The binder covers a patch of 7,8-dihydroneopterin aldolase from Negativicoccus succinicivorans where a short helix, bearing polar side chains and a leucine, lies beside a proline-rich loop. All structures and binding outcomes described here are computed predictions, not measurements.

Target sequence: MDQIEMKGIAAFGYHGVLPQERELGQRFYADITLETDMTAIGRSDEIADGVNYAEVYQTAQKILMGAPVNTLEALVTNINAAILRAYPLVSAVTTTVYKPSAPVPGPLTHVAVTRREER

Starting minibinder, 91 residues: SPKVAKYRGVLRSLVAESDAVPDDDITAKTELFELFKLLRDRLREMREDSEALRQARRDFRRAFRKLLGAMRAYYAARGRLAEYERRYGGQ

Co-folded model of the target and the binder:
């Protein structure tokens, strides 16, 4: 399936279960892969015939900057749901959200959660 | 400033929690370490020229060194000091 990749979407948010996370906030990162048939836009060269990834970027960033949730799982679920609802040409979406300051023991750069959702 | 006051409050909370963590609870210490790093980032971003901010940064450094020392002791006691140095040696 044809794909659009958007990597390193950065947004400051207050997501997390710990009170200090909710008080301090942190930068989250997202990678999004959209599966969509590019035949029409590839022939017409008209933006309206495909998925406008600038709009998808804004959709994701709004959720990352928006109302706090407790879990990365909820974040990826909410982003995927918003994208599938808003962009009928997206047949599947995969979102990864990265949390650089995850409170886990071990040699970690971050914790990340990935979820793929089909139409 | 209201932000410095908020961050000093978070620091006091983190210090209290850190002081209460048992010496062998590395999971809790690591959670606190990540929260200290979060606070470090917020304090580093500030551009205010105030004694309150300077004091907050000094207090932060003292508390952070204390937590790192406790973590180092945990790893050393278990023959895992090399692992500590790989993970935390640049802090």
């Amino acid at each position: 399936m044809d794909q659009i990749e958007m990597k390193g979407i950065a947004a400051f948010g207050y997501h997390g279960v710990l009170p200090q996370e909710r008080e301090l906030g942190q930068r989250f990162y997202a990678d999004i892969t959209l599966e969509t048939d590019m035949t029409a836009i590839g022939r017409s060269d008209e933006i309206a015939d495909g998925v406008n990834y600038a709009e998808v970027y804004q959709t994701a960033q709004k959720i990352l900057m928006g109302a706090p949730v407790n879990t990365l799982e909820a974040l990826v679920t909410n982003i995927n749901a918003a994208i599938l609802r808003a962009y009928p040409l997206v047949s599947a979406v995969t979102t990864t959200v990265y949390k650089p300051s995850a409170p886990v023991p071990g040699p970690l750069t971050h914790v990340a959660v990935t979820r793929r959702e089909e139409r | 400033s209201p932000k410095v006051a908020k961050y000093r409050g978070v620091l006091r909370s983190l210090v209290a929690e850190s002081d209460a963590v048992p010496d062998d609870d590395i999971t809790a210490k690591t959670e606190l370490f990540e929260l200290f790093k979060l606070l470090r980032d917020r304090l580093r971003e500030m551009r205010e020229d105030s004694e309150a901010l300077r004091q907050a940064r000094r207090d932060f450094r003292r508390a952070f060194r204390k937590l790192l020392g406790a973590m180092r002791a945990y790893y050393a006691a278990r023959g895992r000091l090399a692992e500590y140095e790989r993970r935390y040696g640049g802090q």

Binder helix 1 meets Gln20, Glu23 and Leu24 on the target's helix. Binder helix 2 runs from the target's Pro105 and Pro103 across to its Leu24 and Phe12, while helix 4 reaches target Pro107. Each step modifies the parent sequence, meaning the best design so far, and is judged against it.

Entry for E17L+L38K. Predicted verdict: an impaired binder. In the parent, Glu17 on helix 1 hydrogen-bonds to target Gln20, and Leu38 on helix 2 rests against target Glu21, Leu24 and Gln26. The variant cannot be placed reliably. Either the loss of a polar partner or a charge beside Leu24 could be responsible.

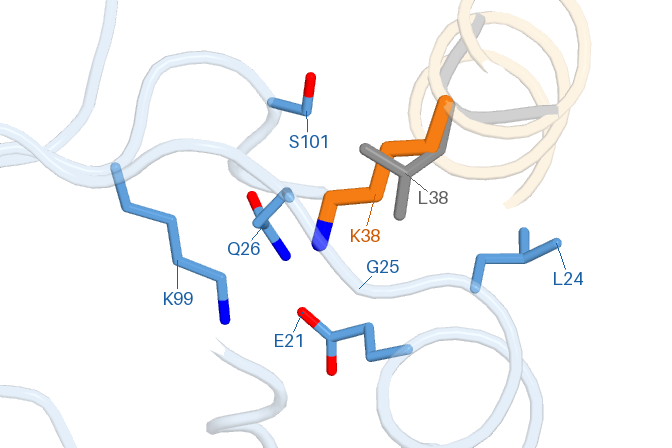
L38K laid onto the earlier pose near target Glu21, Leu24 and Gln26, with the old side chain gray, the new one orange and target residues blue. Throughout, dashed lines are the polar contacts of just the one model drawn; only those that persist from model to model count as bonds in the text.

If T30I is introduced, binding is expected to improve. This helix 2 position touches target Pro105 before and after. Isoleucine trades a hydroxyl for more hydrocarbon, which probably suits the nonpolar proline ring. The swap is carried forward.

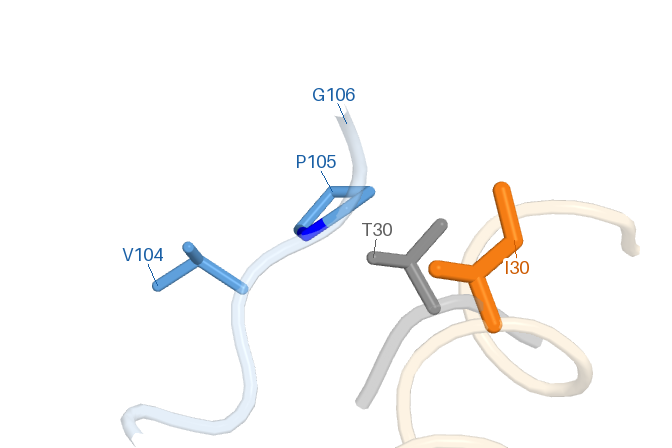
T30I beside target Val104, Pro105 and Gly106.

Swap E31I, modelled standing against the parent sequence: outperforms it by a wide margin. Glu31 on helix 2 lies against target Leu18, whereas isoleucine joins binder Ile30 on target Pro105. Removing a charge from a greasy surface while covering more of the proline plausibly explains the gain. Ile31 is kept.

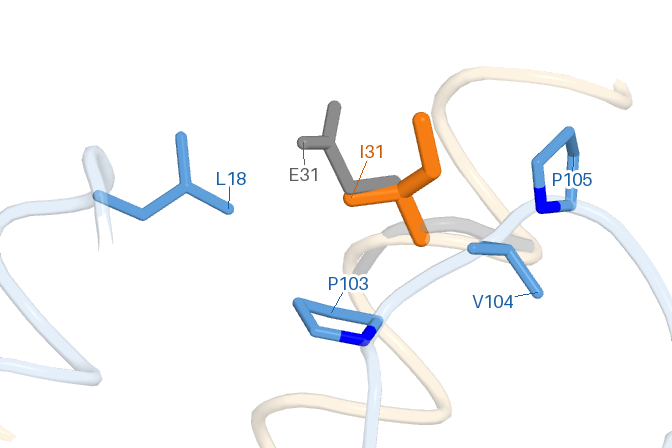
E31I with target Leu18, Pro103 and Pro105.

Bottom line on R87E: predicted binding is essentially unaffected. Arginine on helix 4 leans on target Pro107, which glutamate only grazes. Neither that contact nor the sign of the charge seems to matter much, and the parent stands.

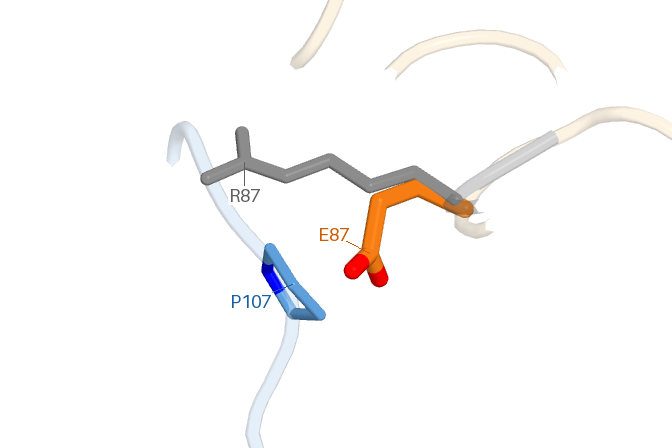
R87E next to target Pro107.

E34L+L38Y greatly weakens computed binding. On helix 2, Leu34 extends glutamate's contact with target Pro103 to Val104 and Pro105. Tyr38 presses into the target surface around Leu24, which the parent's leucine only skims, and hydrogen-bonds to the Gly25 backbone. Elsewhere, binder Lys6 gains packing against target Glu23, but binder Leu35 and Arg87 lose target Pro103 and Pro107, respectively. The pair may shift how the binder sits, though neither swap can be blamed alone.

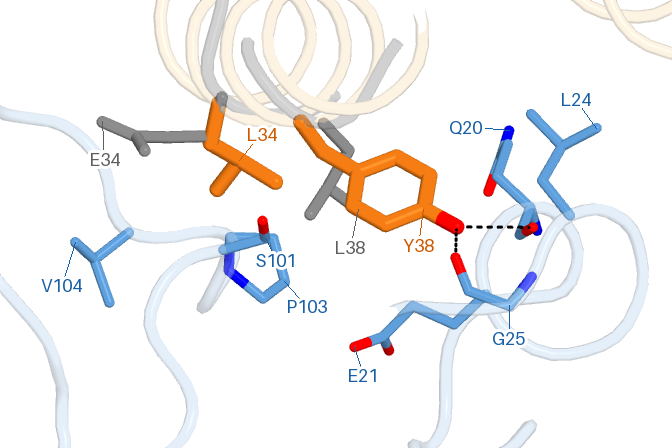
E34L+L38Y near target Leu24, Gly25, Pro103 and Val104, with the old binder laid onto the new pose.

K6H, compared with the parent sequence, is predicted to roughly preserve affinity. Lysine on helix 1 hydrogen-bonds to the backbone of target Glu23. Histidine also bonds to that residue and lies against it, while binder Leu38 picks up target Glu21. One polar contact apparently substitutes for another, and Lys6 stays.

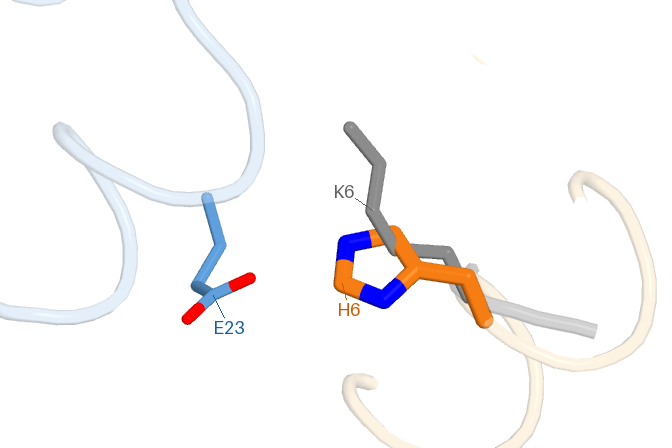
K6H beside target Glu23.

Entry for R42I. Predicted verdict: a severely impaired binder. Arg42 on helix 2 lies across target Phe12 and Leu24 and hydrogen-bonds to the Gly25 backbone. With isoleucine, no dependable pose emerges. A short, branched hydrocarbon presumably lacks both the reach and the polar tip this site uses.

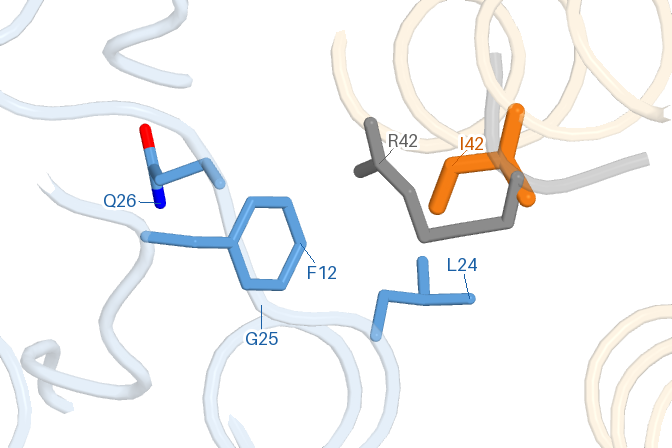
R42I with target Phe12, Leu24 and Gly25.

If E34F is introduced, the expected result is a large impairment. Phenylalanine retains glutamate's contact with target Pro103 and adds Gly106, and binder Leu38 gains target Gln26. These contacts do not explain the loss, although a wholly nonpolar ring might deprive the loop's backbone of polar partners.

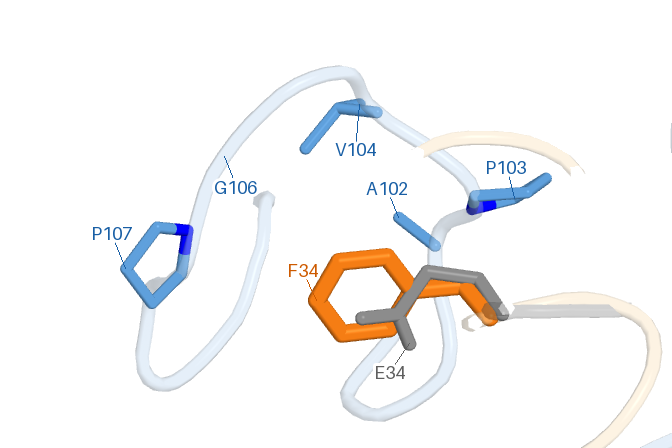
E34F against target Pro103, Val104 and Gly106.

Swap R42A, modelled standing against the parent sequence: underperforms it. Alanine gives up target Phe12 and the Gly25 hydrogen bond and scarcely reaches Leu24. A new contact between binder Leu38 and target Glu21 apparently cannot compensate. The penalty is milder than with isoleucine, perhaps because a methyl group is easier to accommodate.

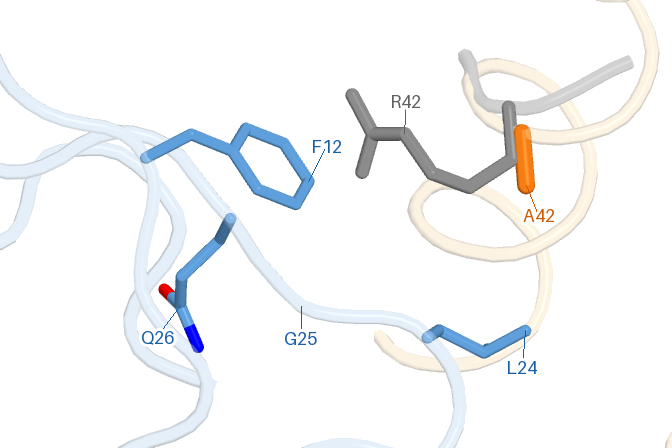
R42A with target Phe12, Leu24 and Gly25.

Bottom line on R42Y: much poorer predicted binding. Like arginine, tyrosine touches target Phe12 and Leu24 and bonds to the Gly25 backbone, and binder Lys6 adds packing against target Glu23. The contacts therefore leave the drop unexplained. Arginine's charge or flexible reach may be what every replacement tried here lacks.

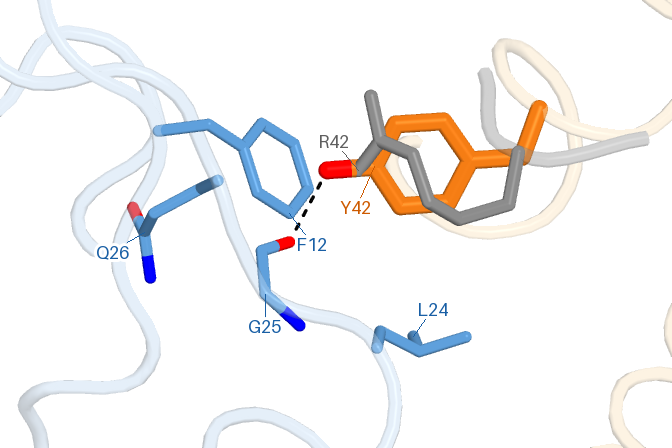
R42Y with target Phe12, Leu24 and Gly25.

E34Y leaves computed binding about unchanged. Tyrosine keeps target Pro103 and adds Gly106, as phenylalanine does, while binder Ile31 gains target Pro103 and Val104. The rings differ only by a hydroxyl, which suggests that a polar tip helps beside this loop, although no hydrogen bond to the target appears. The parent retains Glu34.

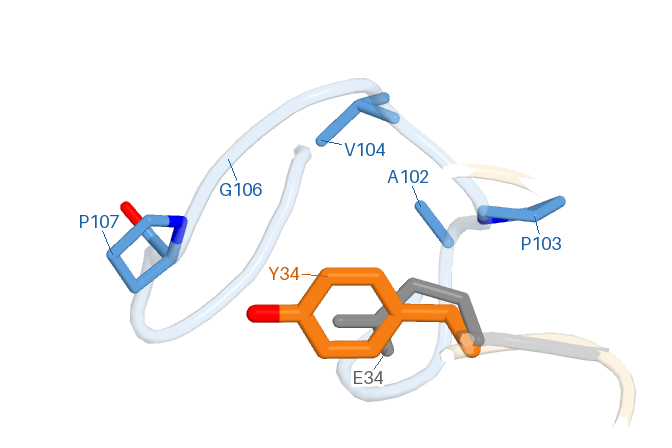
E34Y against target Pro103, Val104 and Gly106.

E17P, compared with the parent sequence, is predicted to reduce affinity sharply. The variant has no trustworthy placement on the target. Proline cannot reproduce glutamate's hydrogen bond to target Gln20 and, lacking a backbone amide hydrogen, may also distort helix 1.

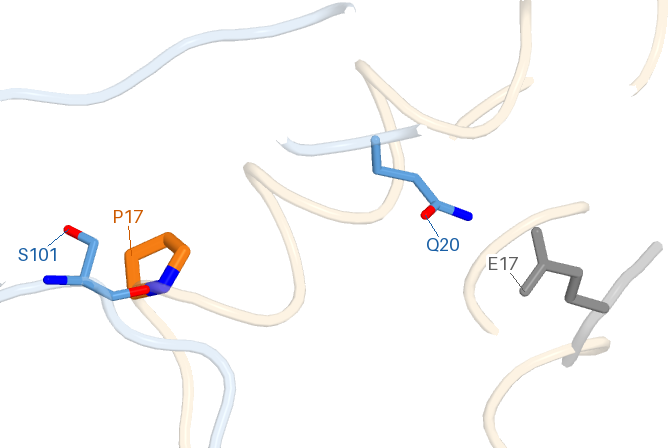
E17P laid onto the earlier pose near target Gln20 and Ser101.

Entry for E17H+I30V. Predicted verdict: an impaired binder. His17 merely brushes target Gln20, losing the hydrogen bond, while Val30 still meets target Pro105 with a smaller side chain. Both swaps could cost something, and this step does not separate them.

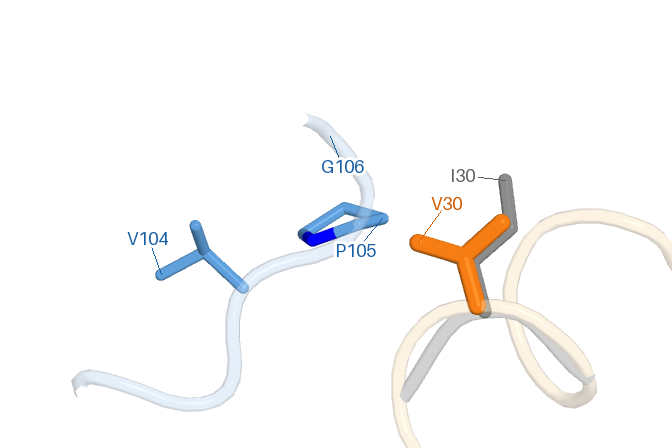
I30V beside target Val104, Pro105 and Gly106.

If I30W is introduced, binding is expected to suffer. Tryptophan stays on target Pro105, and binder Tyr88 gains target Gly106 and Pro107. No lost contact accounts for the result, but the broad indole may fit the proline less comfortably than a medium aliphatic chain.

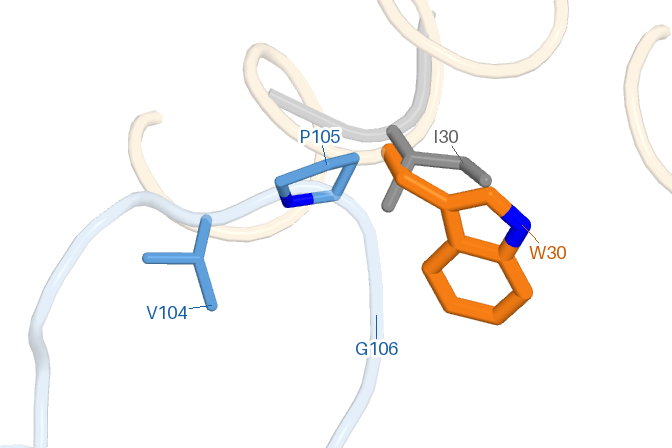
I30W beside target Val104, Pro105 and Gly106.

Swaps E34K+R87D, modelled standing against the parent sequence: the pair outperforms it. Where Glu34 touches only target Pro103, lysine also contacts Val104 and hydrogen-bonds to the backbone of Val104 and Gly106. Asp87 keeps arginine's contact with target Pro107, and binder Ile31 gains target Pro103. Lysine's hydrocarbon stem suits the nonpolar side chains and its amine suits backbone carbonyls, but its contribution is not isolated from that of Asp87. Both swaps are carried forward.

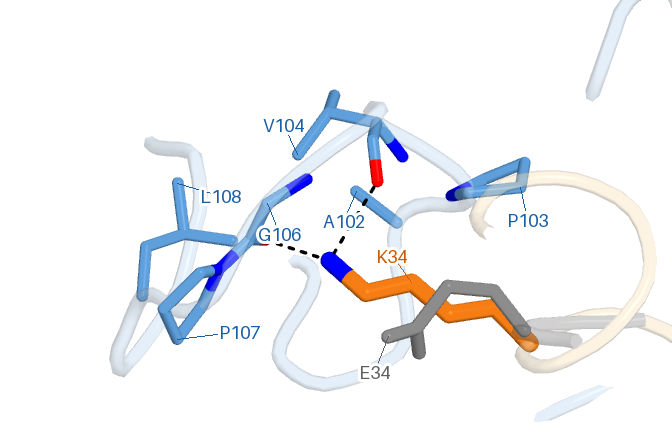
E34K against target Pro103, Val104 and Gly106.

T27D leaves predicted binding much as it is. Threonine and aspartate both rest against target Pro105 from the start of helix 2, where solvent may accommodate the charge. Thr27 stays.

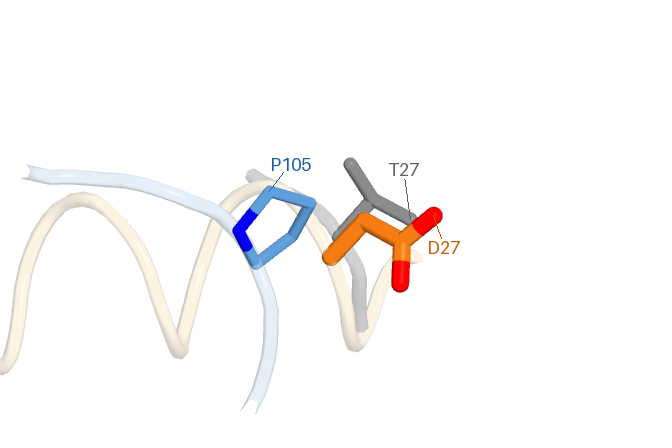
T27D next to target Pro105.

K6H+I30L, compared with the parent sequence, is predicted to hold affinity about level. His6 touches target Glu23 without lysine's backbone hydrogen bond, Leu30 takes over the contact with target Pro105, and binder Ile31 loses target Pro103. Leucine seems an adequate stand-in for the equally sized isoleucine, but neither swap is adopted.

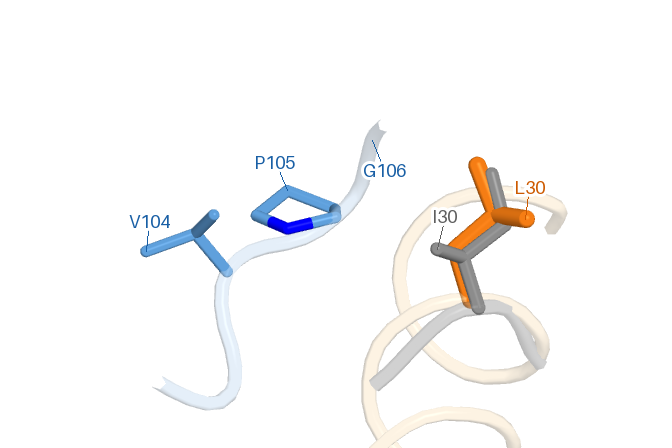
I30L beside target Val104, Pro105 and Gly106.

Entry for L38D. Predicted verdict: an impaired binder. Aspartate exchanges leucine's packing against target Leu24 for a hydrogen bond to target Ser101, and binder Ser13 gains one to target Gln20. These bonds probably fail to repay the lost hydrophobic contact and the cost of stripping water from a carboxylate. Leu38 stays.

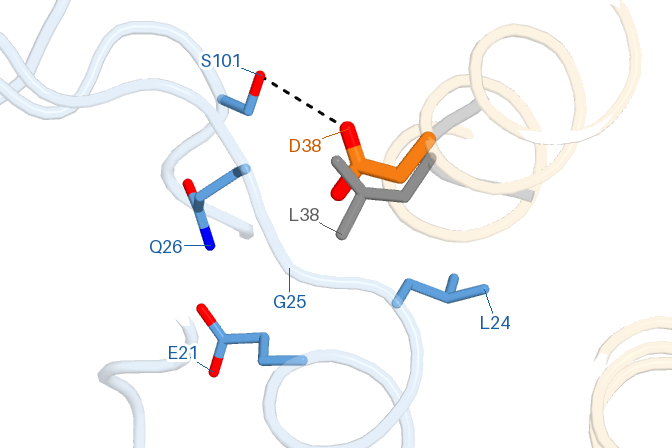
L38D among target Glu21, Leu24 and Ser101.

The best design overall carries T30I+E31I+E34K+R87D and is predicted to bind far better than the starting one.

Final sequence: SPKVAKYRGVLRSLVAESDAVPDDDITAKIILFKLFKLLRDRLREMREDSEALRQARRDFRRAFRKLLGAMRAYYAARGRLAEYERDYGGQ

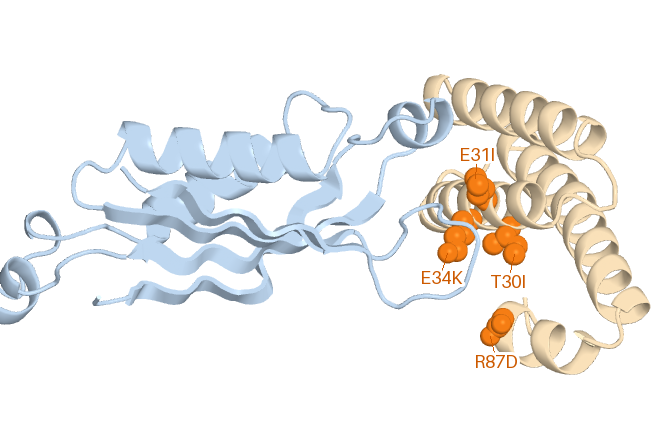
The whole final complex, with the target pale blue, the binder pale orange and the side chains that differ from the start as orange spheres.

The predictions favor a binder whose helix 2 lays medium aliphatic side chains on the target's prolines and offers long hydrogen-bond donors to its backbone. Against target Pro103 and Pro105, that means isoleucine at binder position 31, the largest single gain, and isoleucine or possibly leucine at 30. Lysine at 34, tested together with aspartate at 87, reaches the backbone of target Val104 and Gly106. Around the target's helix, the preferred binder residues are Arg42 for target Phe12, Leu24 and Gly25, Leu38 for target Leu24, and Glu17 for target Gln20, though the case for Glu17 rests on paired swaps and a proline. Binder positions 6, 27 and 87 tolerate the changes tried.

The predictions disfavor replacing the binder's Arg42, or giving it proline at 17, tryptophan at 30, phenylalanine at 34, or an acidic side chain at 31 or 38. Extra contacts alone are a poor guide, since several bulkier variants touch more of this target yet are predicted to bind less well.